# Reading an antibody interface on BamE, one variant at a time

The target is BamE, a subunit of the beta-barrel assembly machine from an unclassified Janthinobacterium. In bacteria this machine folds and inserts proteins into the outer membrane. The sequence used here may be one domain of the protein.

Target sequence (BamE): MQIKLVPTLIIATLLAGCSGAPSESEVRDALSREMTLQTPSFLQVDIPGVVAKIKVLGCSKADTSGYLCDIQGVEGQVSGMRFIKTDKGWSVARK

The site combines helical residues, such as Glu34, Met35, Phe42 and Val50, with a loop through Gln44, Val45 and Asp46, and a further patch around Glu75. Greasy side chains therefore sit close to polar and charged ones.

The binder is the paired variable domains of an antibody, one heavy and one light. Residues are numbered sequentially along each chain.

Starting binder, heavy and light variable domains: VH: QVQLVQSGGGVVQPRRSLRLSCAASGFTFSLLAMHWVRQAPGKGLEWVAVINYSGKDEYYADSVKGRFTVSRDNSKNTLYLQMNSLRAEDTSVYYCARLHLIFGPPGFLEPYLDTWGQGTLVTVSS VL: QPVLTQPPSASGSPGQRVTISCSGSSSNDVSLYVNWYQQLPGTAPKLLIYSNDERPSGVPDRFSGSKSGTSASLAISGLQSEDEAVYYCAAFGDPDNPRVVFGGGTKLTVL

Predicted complex (target, then binder):
């Protein structure tokens, strides 16, 4: 996904910006933080276990801001979720 | 395919005890909290209790606190409600329900009770 | 303790639209999101609407939900005789206790 160009002797780069999308681990971290911030009822589920079972099927740049990622949940349901980069890392965008 | 199958109801005298069971299948039981909800004849739904995914934390409605104990055995995918010191006002259909999370549009991280058992009637009468 | 208030009854004729309200007692006590359950006679409650306005798979699009402030509404368009049921709103609104608060239920009669 991300392409890093390392110039031979000069060169290169680059690595930055091959994709602006969050990685799967960054998505998992964002989901874990959002679930931890939820009401006490979220704390009644195994957040690490849930997050470990999700799959990130792909991300694309969102029309508004950030990236829209297709997330496959624990029981196979696929949903789009938007992620934005903040000072604290990637976060789930609340619409 | 997600199923909650209940058992253990019946007619009992006041101050006696009864244990309800709720057998789960078709999902990873140990990831999710489980709830008990009851409904007295002709009345609305009343939340009774919740137990967290591991079975270590339990919360109860004031009406049953000290008398009812929720528990779970994750190795058997089974939820229990031990009902002690039963009173006539405990007469109800008792439902188990699972707490589930679905990722999606705004609000998709909010928990909700998505699957309910068939209900078990408990009648407390002399 | 938060309270969710519903009218005890509602009615409509086949093909009409009916709405059922659900009002919270305090904005701090009602979660951001309201769920709706349908209970057909003699059956367990069934999830009808979650997260204010989302339908689970298999629920017809003539059922819709909305929320404004501490008030939520369930709308049923194209009313059919099989819609005769009791409808409950519910919320997880207590930040210190992971419990569900149910409204008192609204009995819908199809005339």
């Amino acid at each position: 996904m991300q392409i890093k160009l390392v110039p031979t002797l000069i060169i290169a780069t680059l690595l930055a910006g091959c994709s602006g999308a969050p990685s799967e681990s960054e998505v998992r971290d964002a989901l874990s933080r959002e679930m931890t911030l939820q009401t006490p009822s979220f704390l009644q589920v195994d957040i690490p276990g849930v997050v470990a079972k999700i799959k990130v099927l792909g991300c694309s740049k969102a029309d508004t801001s950030g990236y829209l990622c297709d997330i496959q949940g624990v029981e196979g349901q696929v949903s789009g979720m938007r992620f934005i980069k903040t000072d604290k890392g990637w976060s789930v965008a609340r619409k | 395919q997600v199923q909650l199958v209940q058992s253990g109801g019946g007619v009992v005298q006041p101050r006696r005890s009864l244990r309800l069971s709720c057998a789960a299948s078709g999902f990873t039981f140990s990831l999710l909290a489980m709830h008990w909800v009851r409904q007295a004849p002709g009345k609305g739904l009343e939340w009774v209790a919740v137990i967290n995914y591991s079975g270590k934390d339990e919360y109860y409605a004031d009406s049953v606190k000290g008398r009812f104990t929720v528990s779970r055995d994750n190795s058997k995918n089974t939820l229990y409600l031990q009902m002690n010191s039963l009173r006539a006002e405990d007469t109800s259909v008792y439902y188990c329900a699972r707490l589930h999370l679905i990722f999606g549009p705004p609000g998709f991280l909010e928990p909700y009770l998505d699957t309910w058992g068939q209900g078990t009637l408990v009648t407390v009468s002399s | 303790q938060p309270v969710l208030t519903q009218p005890p009854s509602a009615s409509g004729s086949p093909g009409q639209r009916v709405t059922i309200s659900c009002s919270g007692s305090s904005s701090n006590d009602v979660s951001l999101y309201v769920n709706w359950y349908q209970q057909l006679p003699g059956t367990a409650p069934k999830l009808l609407i979650y997260s204010n306005d989302e339908r689970p798979s298999g629920v017809p699009d003539r059922f819709s939900g909305s929320k404004s402030g501490t008030s939520a509404s369930l709308a049923i368009s194209g009313l059919q005789s099989e819609d005769e049921a009791v409808y409950y709103c519910a919320a997880f609104g207590d930040p210190d206790n992971p419990r569900v608060v149910f409204g008192g239920g609204t009995k819908l009669t199809v005339l």

Every structure and every change in binding below is computed; none is measured. Each variant is compared with the parent, meaning the best design so far.

In the starting model the heavy chain does most of the work. Leu31 and Ala33 in CDR-H1, and Tyr53 in CDR-H2, share backbone hydrogen bonds with the target's 44–46 loop. In CDR-H3, Arg98 forms a salt bridge with target Glu75, and Phe103 reaches target Met35 and Val50. The light chain adds Pro98, which rests against target Gln44.

## Heavy p.Tyr53Phe/p.Leu109Ser

Heavy Tyr53, in CDR-H2, shares a backbone-to-backbone hydrogen bond with target Gln44 and lies against Val45 and Asp46. Heavy Leu109, in CDR-H3, lies against target Glu34. Is the double mutation deleterious to binding of the target?

Prediction: No, it is about neutral, and the parent stays. Phe53 still covers Val45 and Asp46 and now Gln44, though the backbone bond is gone. Ser109 has no lasting contact, while heavy Phe108 picks up Glu34. Phenylalanine probably serves here because it keeps the aromatic ring.

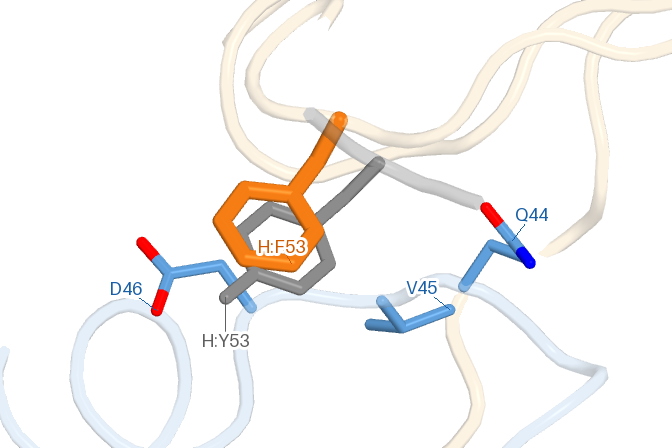
Close-up of heavy p.Tyr53Phe with target Gln44, Val45 and Asp46; the old side chain is gray, the new one orange and the target blue. Throughout, dashed lines are the polar contacts of just the one model drawn; the description keeps to bonds found in a majority of the models.

## Heavy p.Tyr53Arg/p.His100Trp

The parent still has Tyr53 over the 44–46 loop, and heavy His100, in CDR-H3, against target Glu75. Could you describe how this variant fares against the target compared with the parent?

Prediction: It fares worse, and the parent is kept. The Arg53 side chain hydrogen-bonds to the backbone of Gln44 but leaves Val45 and Asp46, and Trp100 finds no lasting partner. The pose shifts: heavy Leu31 loses its bond with Asp46, while heavy Val50 and Asn52 gain Phe42. Arginine lacks the aromatic ring that covered the loop, which may contribute, but the two mutations cannot be separated.

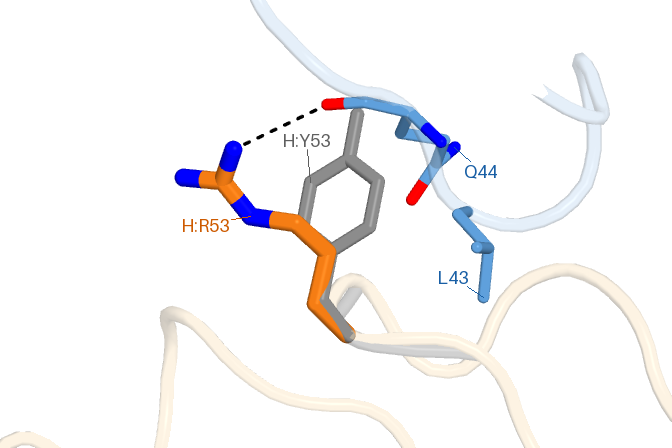
Close-up of heavy p.Tyr53Arg near target Leu43 and Gln44, with the old binder laid onto the new pose.

## Heavy p.Arg98Thr/p.Pro111Tyr

Both positions are in CDR-H3. Heavy Arg98 holds target Glu75 in a salt bridge, and heavy Pro111 rests against target Phe42. When you have a moment, how does this variant compare with the parent in its predicted affinity for the target?

Prediction: It falls short of the parent, which remains in place. Tyr111 is busy, hydrogen-bonding to Thr39 and touching Leu43 and Val45 as well. Thr98, however, makes no lasting contact. Heavy His100 now hydrogen-bonds to Glu75, yet that does not rescue the variant. A likely reason is that uncharged threonine cannot replace the salt bridge, though Tyr111 may also play a part.

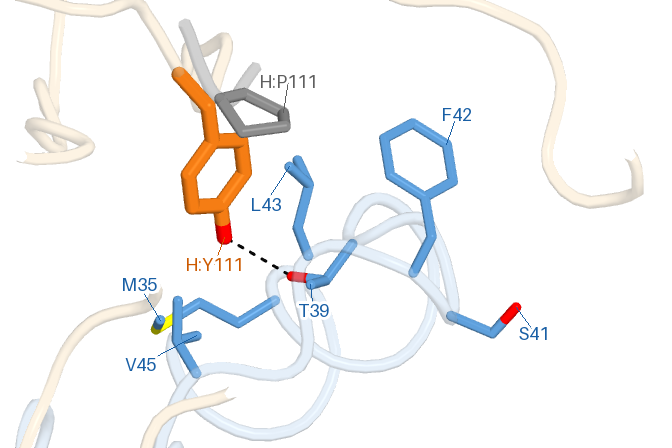
Close-up of heavy p.Pro111Tyr among target Met35, Thr39, Ser41, Phe42, Leu43 and Val45.

## Heavy p.Arg98Leu/p.Ile102Glu

Arg98 is again paired with target Glu75. Heavy Ile102, further along CDR-H3, makes only slight contact with target Gln77. Does this pair of mutations make a weaker binder of the target?

Prediction: Yes, a weaker binder, so the parent is unchanged. Glu102 gains a hydrogen bond to Ser79, and His100 gains one to Glu75, but Leu98 has only a faint contact with Glu75. As with threonine, leucine has no charge to offer the acidic Glu75. That is the likelier cause, although Glu102 changes at the same time.

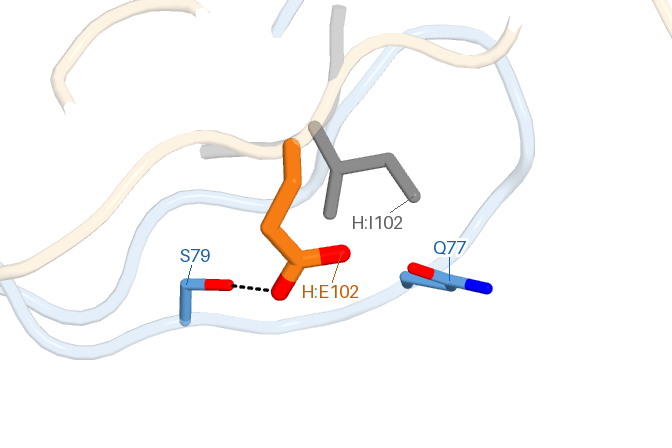
Close-up of heavy p.Ile102Glu near target Gln77 and Ser79.

## Heavy p.Leu99Val

This mutation stands alone. Heavy Leu99, in CDR-H3, grazes target Val45 without settling against it. How should the variant be ranked against the parent in binding the target?

Prediction: About level with the parent, which stays. Val99 makes the same slight contact with Val45. Leucine and valine are both greasy and close in size, so a small trim at a lightly used position plausibly costs little.

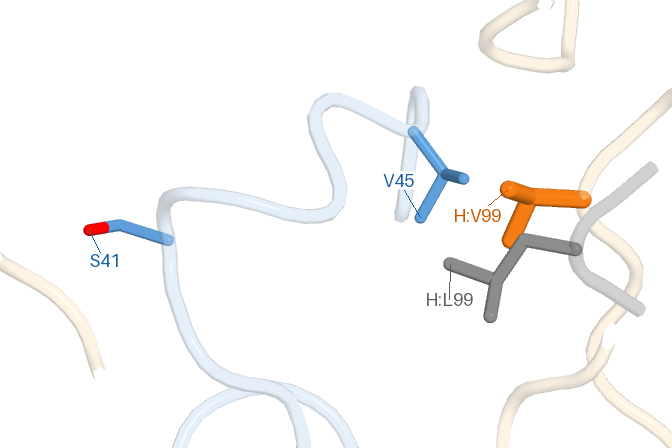
Close-up of heavy p.Leu99Val near target Ser41 and Val45.

## Heavy p.Ala33Ile/p.Pro111Tyr

Heavy Ala33, in CDR-H1, shares a backbone-to-backbone hydrogen bond with target Gln44 and lies against it. Heavy Pro111 rests against target Phe42. In the computational model, does this variant tighten or loosen the complex with the target?

Prediction: It loosens the complex, and the parent stays. Ile33 and Tyr111 both move onto Leu43, and heavy Val50, Asn52 and Asp57 gain Phe42. In exchange, the backbone bonds of residues 33 and 53 with Gln44 disappear, and heavy Phe103 leaves Ile54. Isoleucine is much bulkier than alanine and may crowd this spot, but the contacts do not settle the matter.

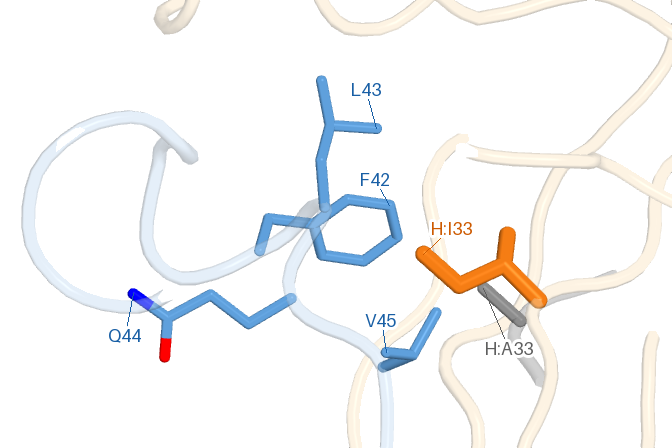
Close-up of heavy p.Ala33Ile near target Phe42, Leu43, Gln44 and Val45.

## Heavy p.Leu32Ile/light p.Pro98Ser

Heavy Leu32, in CDR-H1, lightly touches target Gln44 and Val45. Light Pro98, in CDR-L3, rests against Gln44. Is this pair deleterious to binding of the target?

Prediction: No, it is roughly neutral, and the parent carries on. Ile32 keeps the same light contacts, while Ser98 retains only a trace of its hold on Gln44. Heavy Tyr53 loses its backbone bond, and heavy Phe108 gains Glu34. Leucine and isoleucine are equal in size and greasiness, so little change at position 32 is unsurprising.

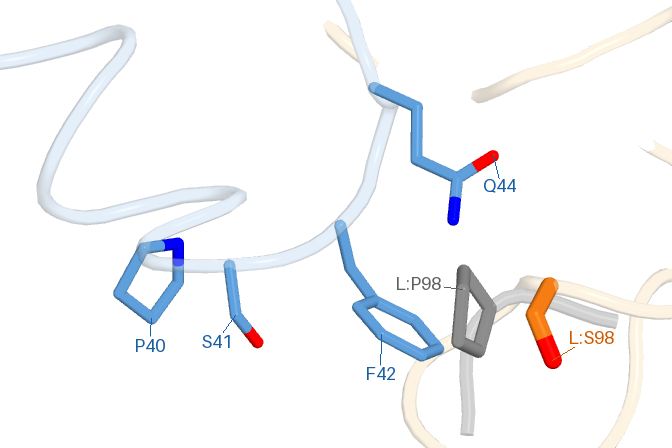
Close-up of light p.Pro98Ser near target Pro40, Ser41, Phe42 and Gln44.

## Heavy p.Asn52Gly/p.Tyr53Phe

Both positions are in CDR-H2. Heavy Asn52 lies against target Gln44, and heavy Tyr53 bonds to Gln44 through its backbone while covering Val45 and Asp46. How does this variant fare beside the parent?

Prediction: It fares about equally, so nothing is carried forward. Gly52 keeps only a slight touch on Gln44. Phe53 keeps the backbone bond and covers Gln44, Val45 and Asp46. Heavy Asp57 also reaches Gln44, and heavy Phe108 reaches Glu34 and Gln38. The retained ring at position 53 probably helps to offset the small glycine.

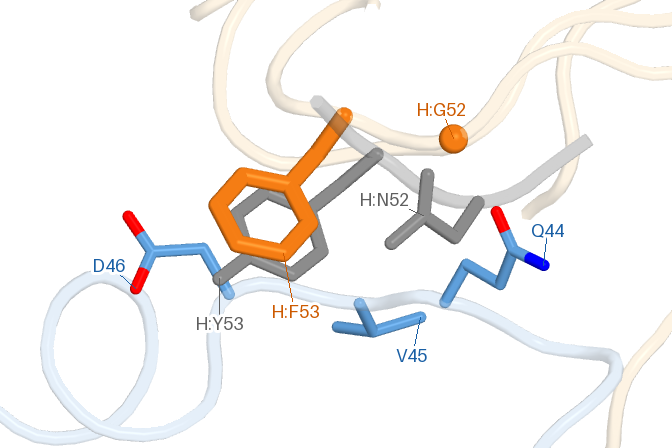
Close-up of heavy p.Asn52Gly/p.Tyr53Phe near target Gln44, Val45 and Asp46.

## Heavy p.Gly55Lys/p.Leu113Phe

Heavy Gly55, in CDR-H2, and heavy Leu113, in CDR-H3, have no lasting contact with the target in the parent. How does the variant compare with the parent in predicted affinity?

Prediction: It falls far short, and the parent is retained. The model offers no dependable placement for this variant, so there are no new contacts to interpret. The result warns that residues away from the contact surface can still matter, but it does not show which mutation is responsible, or why.

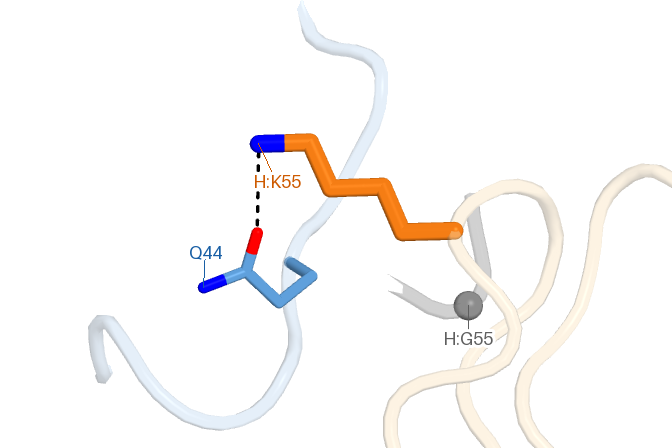
Close-up of heavy p.Gly55Lys near target Gln44.

## Heavy p.Tyr53Trp/p.Leu99Ile

Tyr53 again covers target Val45 and Asp46 and bonds to Gln44 through its backbone, while heavy Leu99 only grazes Val45. Is the resulting binder a weaker one?

Prediction: Not weaker, just about equivalent, and the parent stays. Trp53 still covers Val45 and Asp46, though without the backbone bond. Ile99 brushes Gln44 instead, heavy Asn52 lets go of Gln44, and heavy Phe108 gains Glu34. Tryptophan, like phenylalanine, preserves an aromatic surface over the loop, which may be why position 53 accepts it.

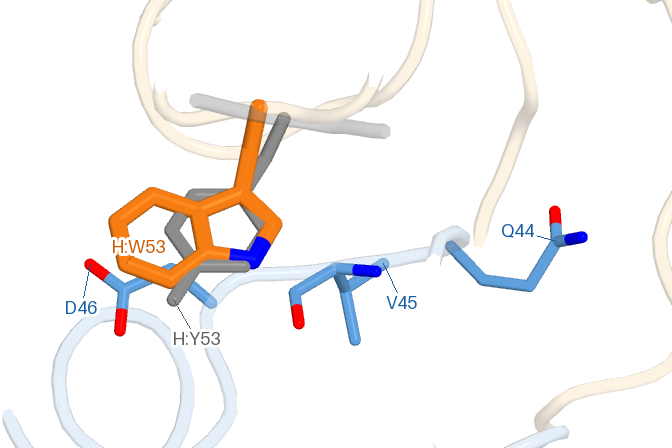
Close-up of heavy p.Tyr53Trp near target Gln44, Val45 and Asp46.

## Heavy p.Leu31Ile/p.His100Arg

Heavy Leu31, in CDR-H1, shares a backbone-to-backbone hydrogen bond with target Asp46 and lies against Asp46, Gly49, Val50 and Lys53. Heavy His100 rests against target Glu75. Where does this variant rank against the parent?

Prediction: Far below the parent, which is kept. Arginine beside acidic Glu75 might look attractive on charge alone, yet the model again gives no reliable arrangement of the complex. With no trustworthy contacts, the cause remains open, and neither mutation can be singled out.

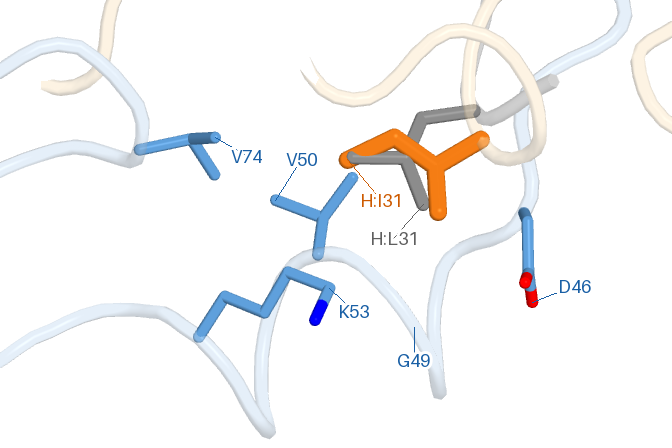
Close-up of heavy p.Leu31Ile near target Asp46, Gly49, Val50, Lys53 and Val74.

## Heavy p.His100Phe/p.Pro106Gly

Both positions are in CDR-H3. His100 lies against target Glu75, and heavy Pro106 makes slight contact with target Lys95. Does this variant tighten or loosen the modelled complex?

Prediction: It tightens the complex, and this variant becomes the new parent. Phe100 spreads over Val74, Glu75 and Gln77, while Gly106 only brushes Arg94. The pose shifts: heavy Tyr59 gains Phe42, Phe103 gains Glu34 and Phe108 gains Arg94, while Tyr53 loses its backbone bond. Phenylalanine offers more greasy surface than histidine, which plausibly helps beside Val74, but the glycine may contribute too.

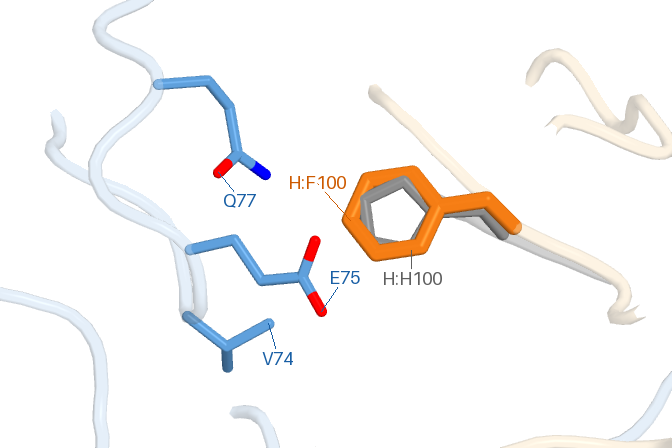
Close-up of heavy p.His100Phe near target Val74, Glu75 and Gln77.

## Heavy p.Phe27Ile/p.Asn52Arg

In the new parent, heavy Phe27, in CDR-H1, slightly touches target Glu75. Heavy Asn52 lightly touches target Ser41, Phe42 and Gln44. Is this double mutation deleterious to binding?

Prediction: Yes, strongly deleterious, and the parent remains. The Arg52 side chain hydrogen-bonds to the backbone of Leu43 and lies against Gln44, while Ile27 only brushes Val74. Heavy Thr28 also gains a hydrogen bond to Glu75. Meanwhile heavy Tyr59 leaves Phe42, and both heavy Leu99 and light Phe92 leave Leu43. This combined loss of greasy contact may outweigh the new polar bonds.

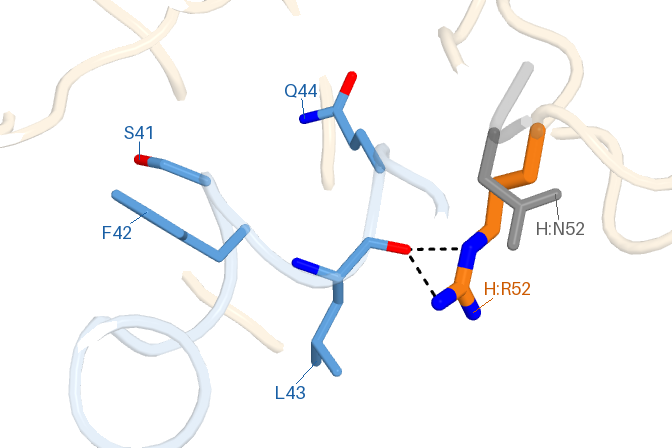
Close-up of heavy p.Asn52Arg near target Ser41, Phe42, Leu43 and Gln44.

## Heavy p.Leu99Asn/light p.Gly93Tyr

In this parent heavy Leu99 lies against target Leu43. Light Gly93, in CDR-L3, has no lasting target contact. How does the variant fare?

Prediction: It does about as well as the parent, which is kept. Asn99 holds Leu43 only weakly, and Tyr93 finds nothing lasting. The pose shifts, with heavy Ala33 reaching Leu43, Asn52 reaching Phe42 and Asp57 reaching Ser41. Against that, Phe103 leaves Glu34, Phe108 leaves Arg94, and Gly107 loses a backbone hydrogen bond to Gln38. These gains and losses may roughly cancel.

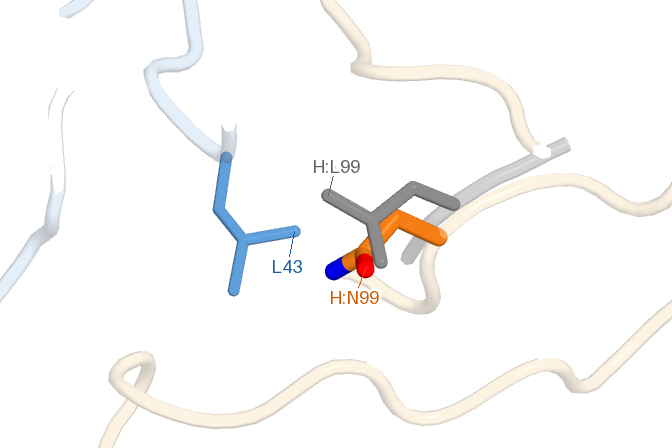
Close-up of heavy p.Leu99Asn near target Leu43.

## Heavy p.Ser30Arg/p.Gly107Glu

Heavy Ser30, in CDR-H1, faintly touches target Asp46. Heavy Gly107, in CDR-H3, uses its backbone to hydrogen-bond to target Gln38. How does the variant's predicted affinity compare with the parent's?

Prediction: It falls short, so the parent stands. Arg30 still touches Asp46 only faintly, despite the opposite charge. Glu107 keeps the backbone bond to Gln38 and adds contact with Val92. A charged glutamate is a poor match for greasy Val92, which may be part of the reason.

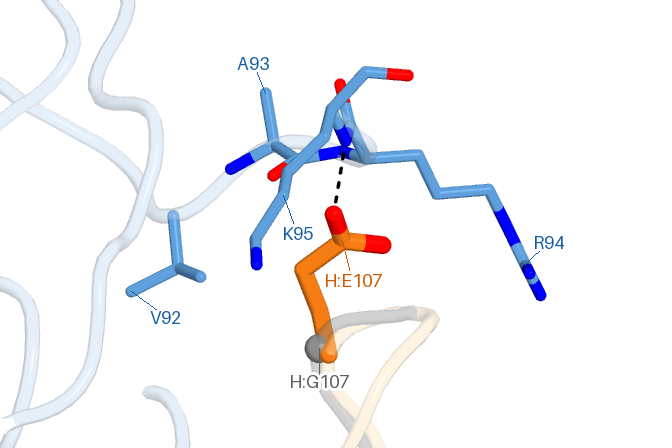
Close-up of heavy p.Gly107Glu near target Val92, Ala93, Arg94 and Lys95.

## Heavy p.Leu101Phe/p.Pro111His

Heavy Leu101, in CDR-H3, lies against target Val45. Heavy Pro111 lightly touches target Leu43. Do these mutations make a weaker binder of the target?

Prediction: Not weaker; stronger, in fact, and this variant becomes the parent. Phe101 now reaches Met35, Val45 and Val50, whereas His111 has no lasting contact. Heavy Phe108 trades Arg94 for Gln38, and light Phe92 leaves Leu43. The larger, greasy phenylalanine suits these three greasy target residues, so it is the likelier contributor, though the histidine is not tested alone.

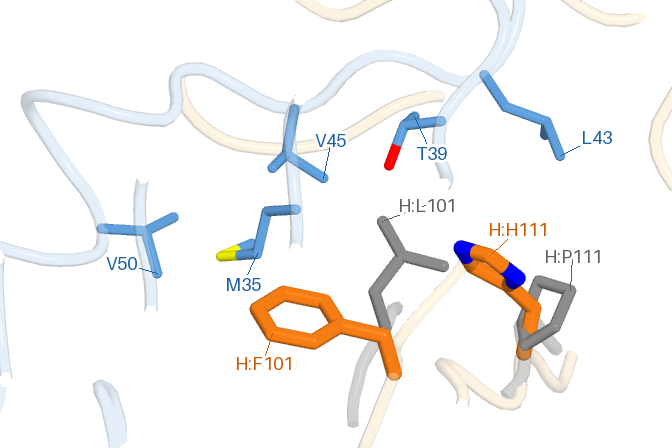
Close-up of heavy p.Leu101Phe/p.Pro111His near target Met35, Thr39, Leu43, Val45 and Val50.

## Heavy p.Leu31Tyr

This single mutation returns to CDR-H1. Heavy Leu31 shares its backbone bond with target Asp46 and lies against Asp46, Gly49 and Lys53. How should the variant be ranked against the parent?

Prediction: Above the parent, whose place it takes. Tyr31 keeps the bond with Asp46 and its contact with Gly49, and exchanges Lys53 for Val50 and Val74. Heavy Phe103 gains Val92, although Gly107 and Phe108 lose contact with Gln38. The benefit belongs to this mutation alone, probably because the larger aromatic side chain covers more of the greasy surface.

## Heavy p.Leu99Asn/p.Phe108Asp

Both positions are in CDR-H3. Leu99 lies against target Leu43, and heavy Phe108 only lightly touches target Gln38. Does the variant tighten or loosen the modelled complex?

Prediction: It tightens the complex, and the variant is carried forward. Asn99 and Asp108 each make only slight contact, with Leu43 and Gln38 respectively. His111 gains Leu43, while heavy Val50 loses it. These contacts do not clearly explain the gain. Asn99 also appears in an earlier, roughly neutral variant, so Asp108 or the combination may matter more.

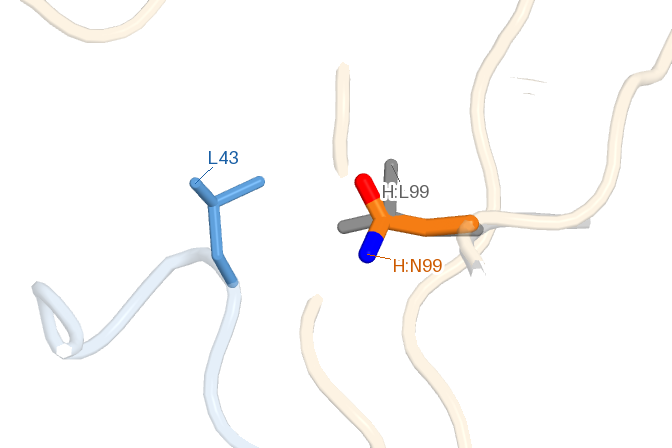
Close-up of heavy p.Leu99Asn near target Leu43.

## The final design

This last variant is the best overall, and it is predicted to bind far better than the starting design. It differs at seven heavy-chain positions: Tyr31, Asn99, Phe100, Phe101, Gly106, Asp108 and His111. The light chain is unchanged.

Final binder, heavy and light variable domains: VH: QVQLVQSGGGVVQPRRSLRLSCAASGFTFSYLAMHWVRQAPGKGLEWVAVINYSGKDEYYADSVKGRFTVSRDNSKNTLYLQMNSLRAEDTSVYYCARNFFIFGPGGDLEHYLDTWGQGTLVTVSS VL: QPVLTQPPSASGSPGQRVTISCSGSSSNDVSLYVNWYQQLPGTAPKLLIYSNDERPSGVPDRFSGSKSGTSASLAISGLQSEDEAVYYCAAFGDPDNPRVVFGGGTKLTVL

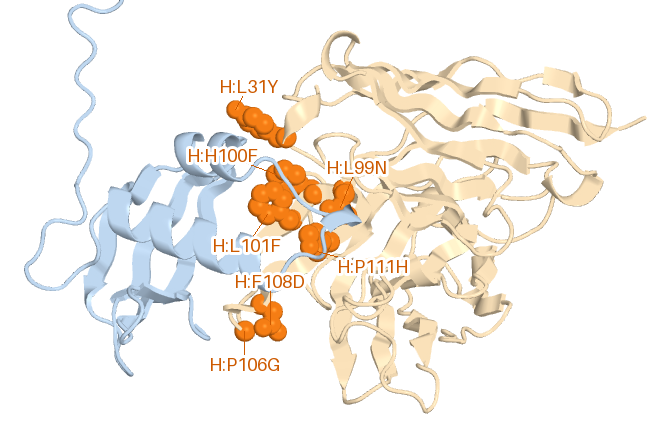
The whole final complex, with the target pale blue, the binder pale orange and the side chains that differ from the start shown as orange spheres.

## What this target wants from a binder

The predictions favor a heavy chain that lays aromatic side chains over the greasy parts of the site. Tyr31 has the clearest support, because it improves the design alone. It covers target Val50 and Val74 while its backbone holds Asp46. Phe101, over Met35, Val45 and Val50, and Phe100, beside Val74 and Gln77, also look favorable, though each arrives with a partner. Phe103 is never varied, but it spans Leu31, Glu34, Met35, Met81 and Val92 in the final model.

At heavy position 53, an aromatic residue is the safer choice over the 44–46 loop: phenylalanine and tryptophan hold level with tyrosine, while arginine appears in a weaker variant. At position 98, the predictions favor keeping arginine opposite Glu75, since both uncharged replacements accompany a loss.

Asn52 is best treated with care. In the final model its side chain hydrogen-bonds to the backbone of Ser41, and its backbone bonds with that of Phe42. Glycine is tolerated in one pair, but arginine appears in a much weaker one. Position 99 is forgiving, accepting valine, isoleucine and asparagine.

The predictions advise against assuming that more contacts, or opposite charges, guarantee a gain. Tyr111 makes new contacts in two variants that both rank lower, and Arg100 near Glu75 belongs to one that ranks far lower. Bulk at position 33, glutamate at 107 and changes at 55 or 113 also deserve caution, although their partners may share the blame.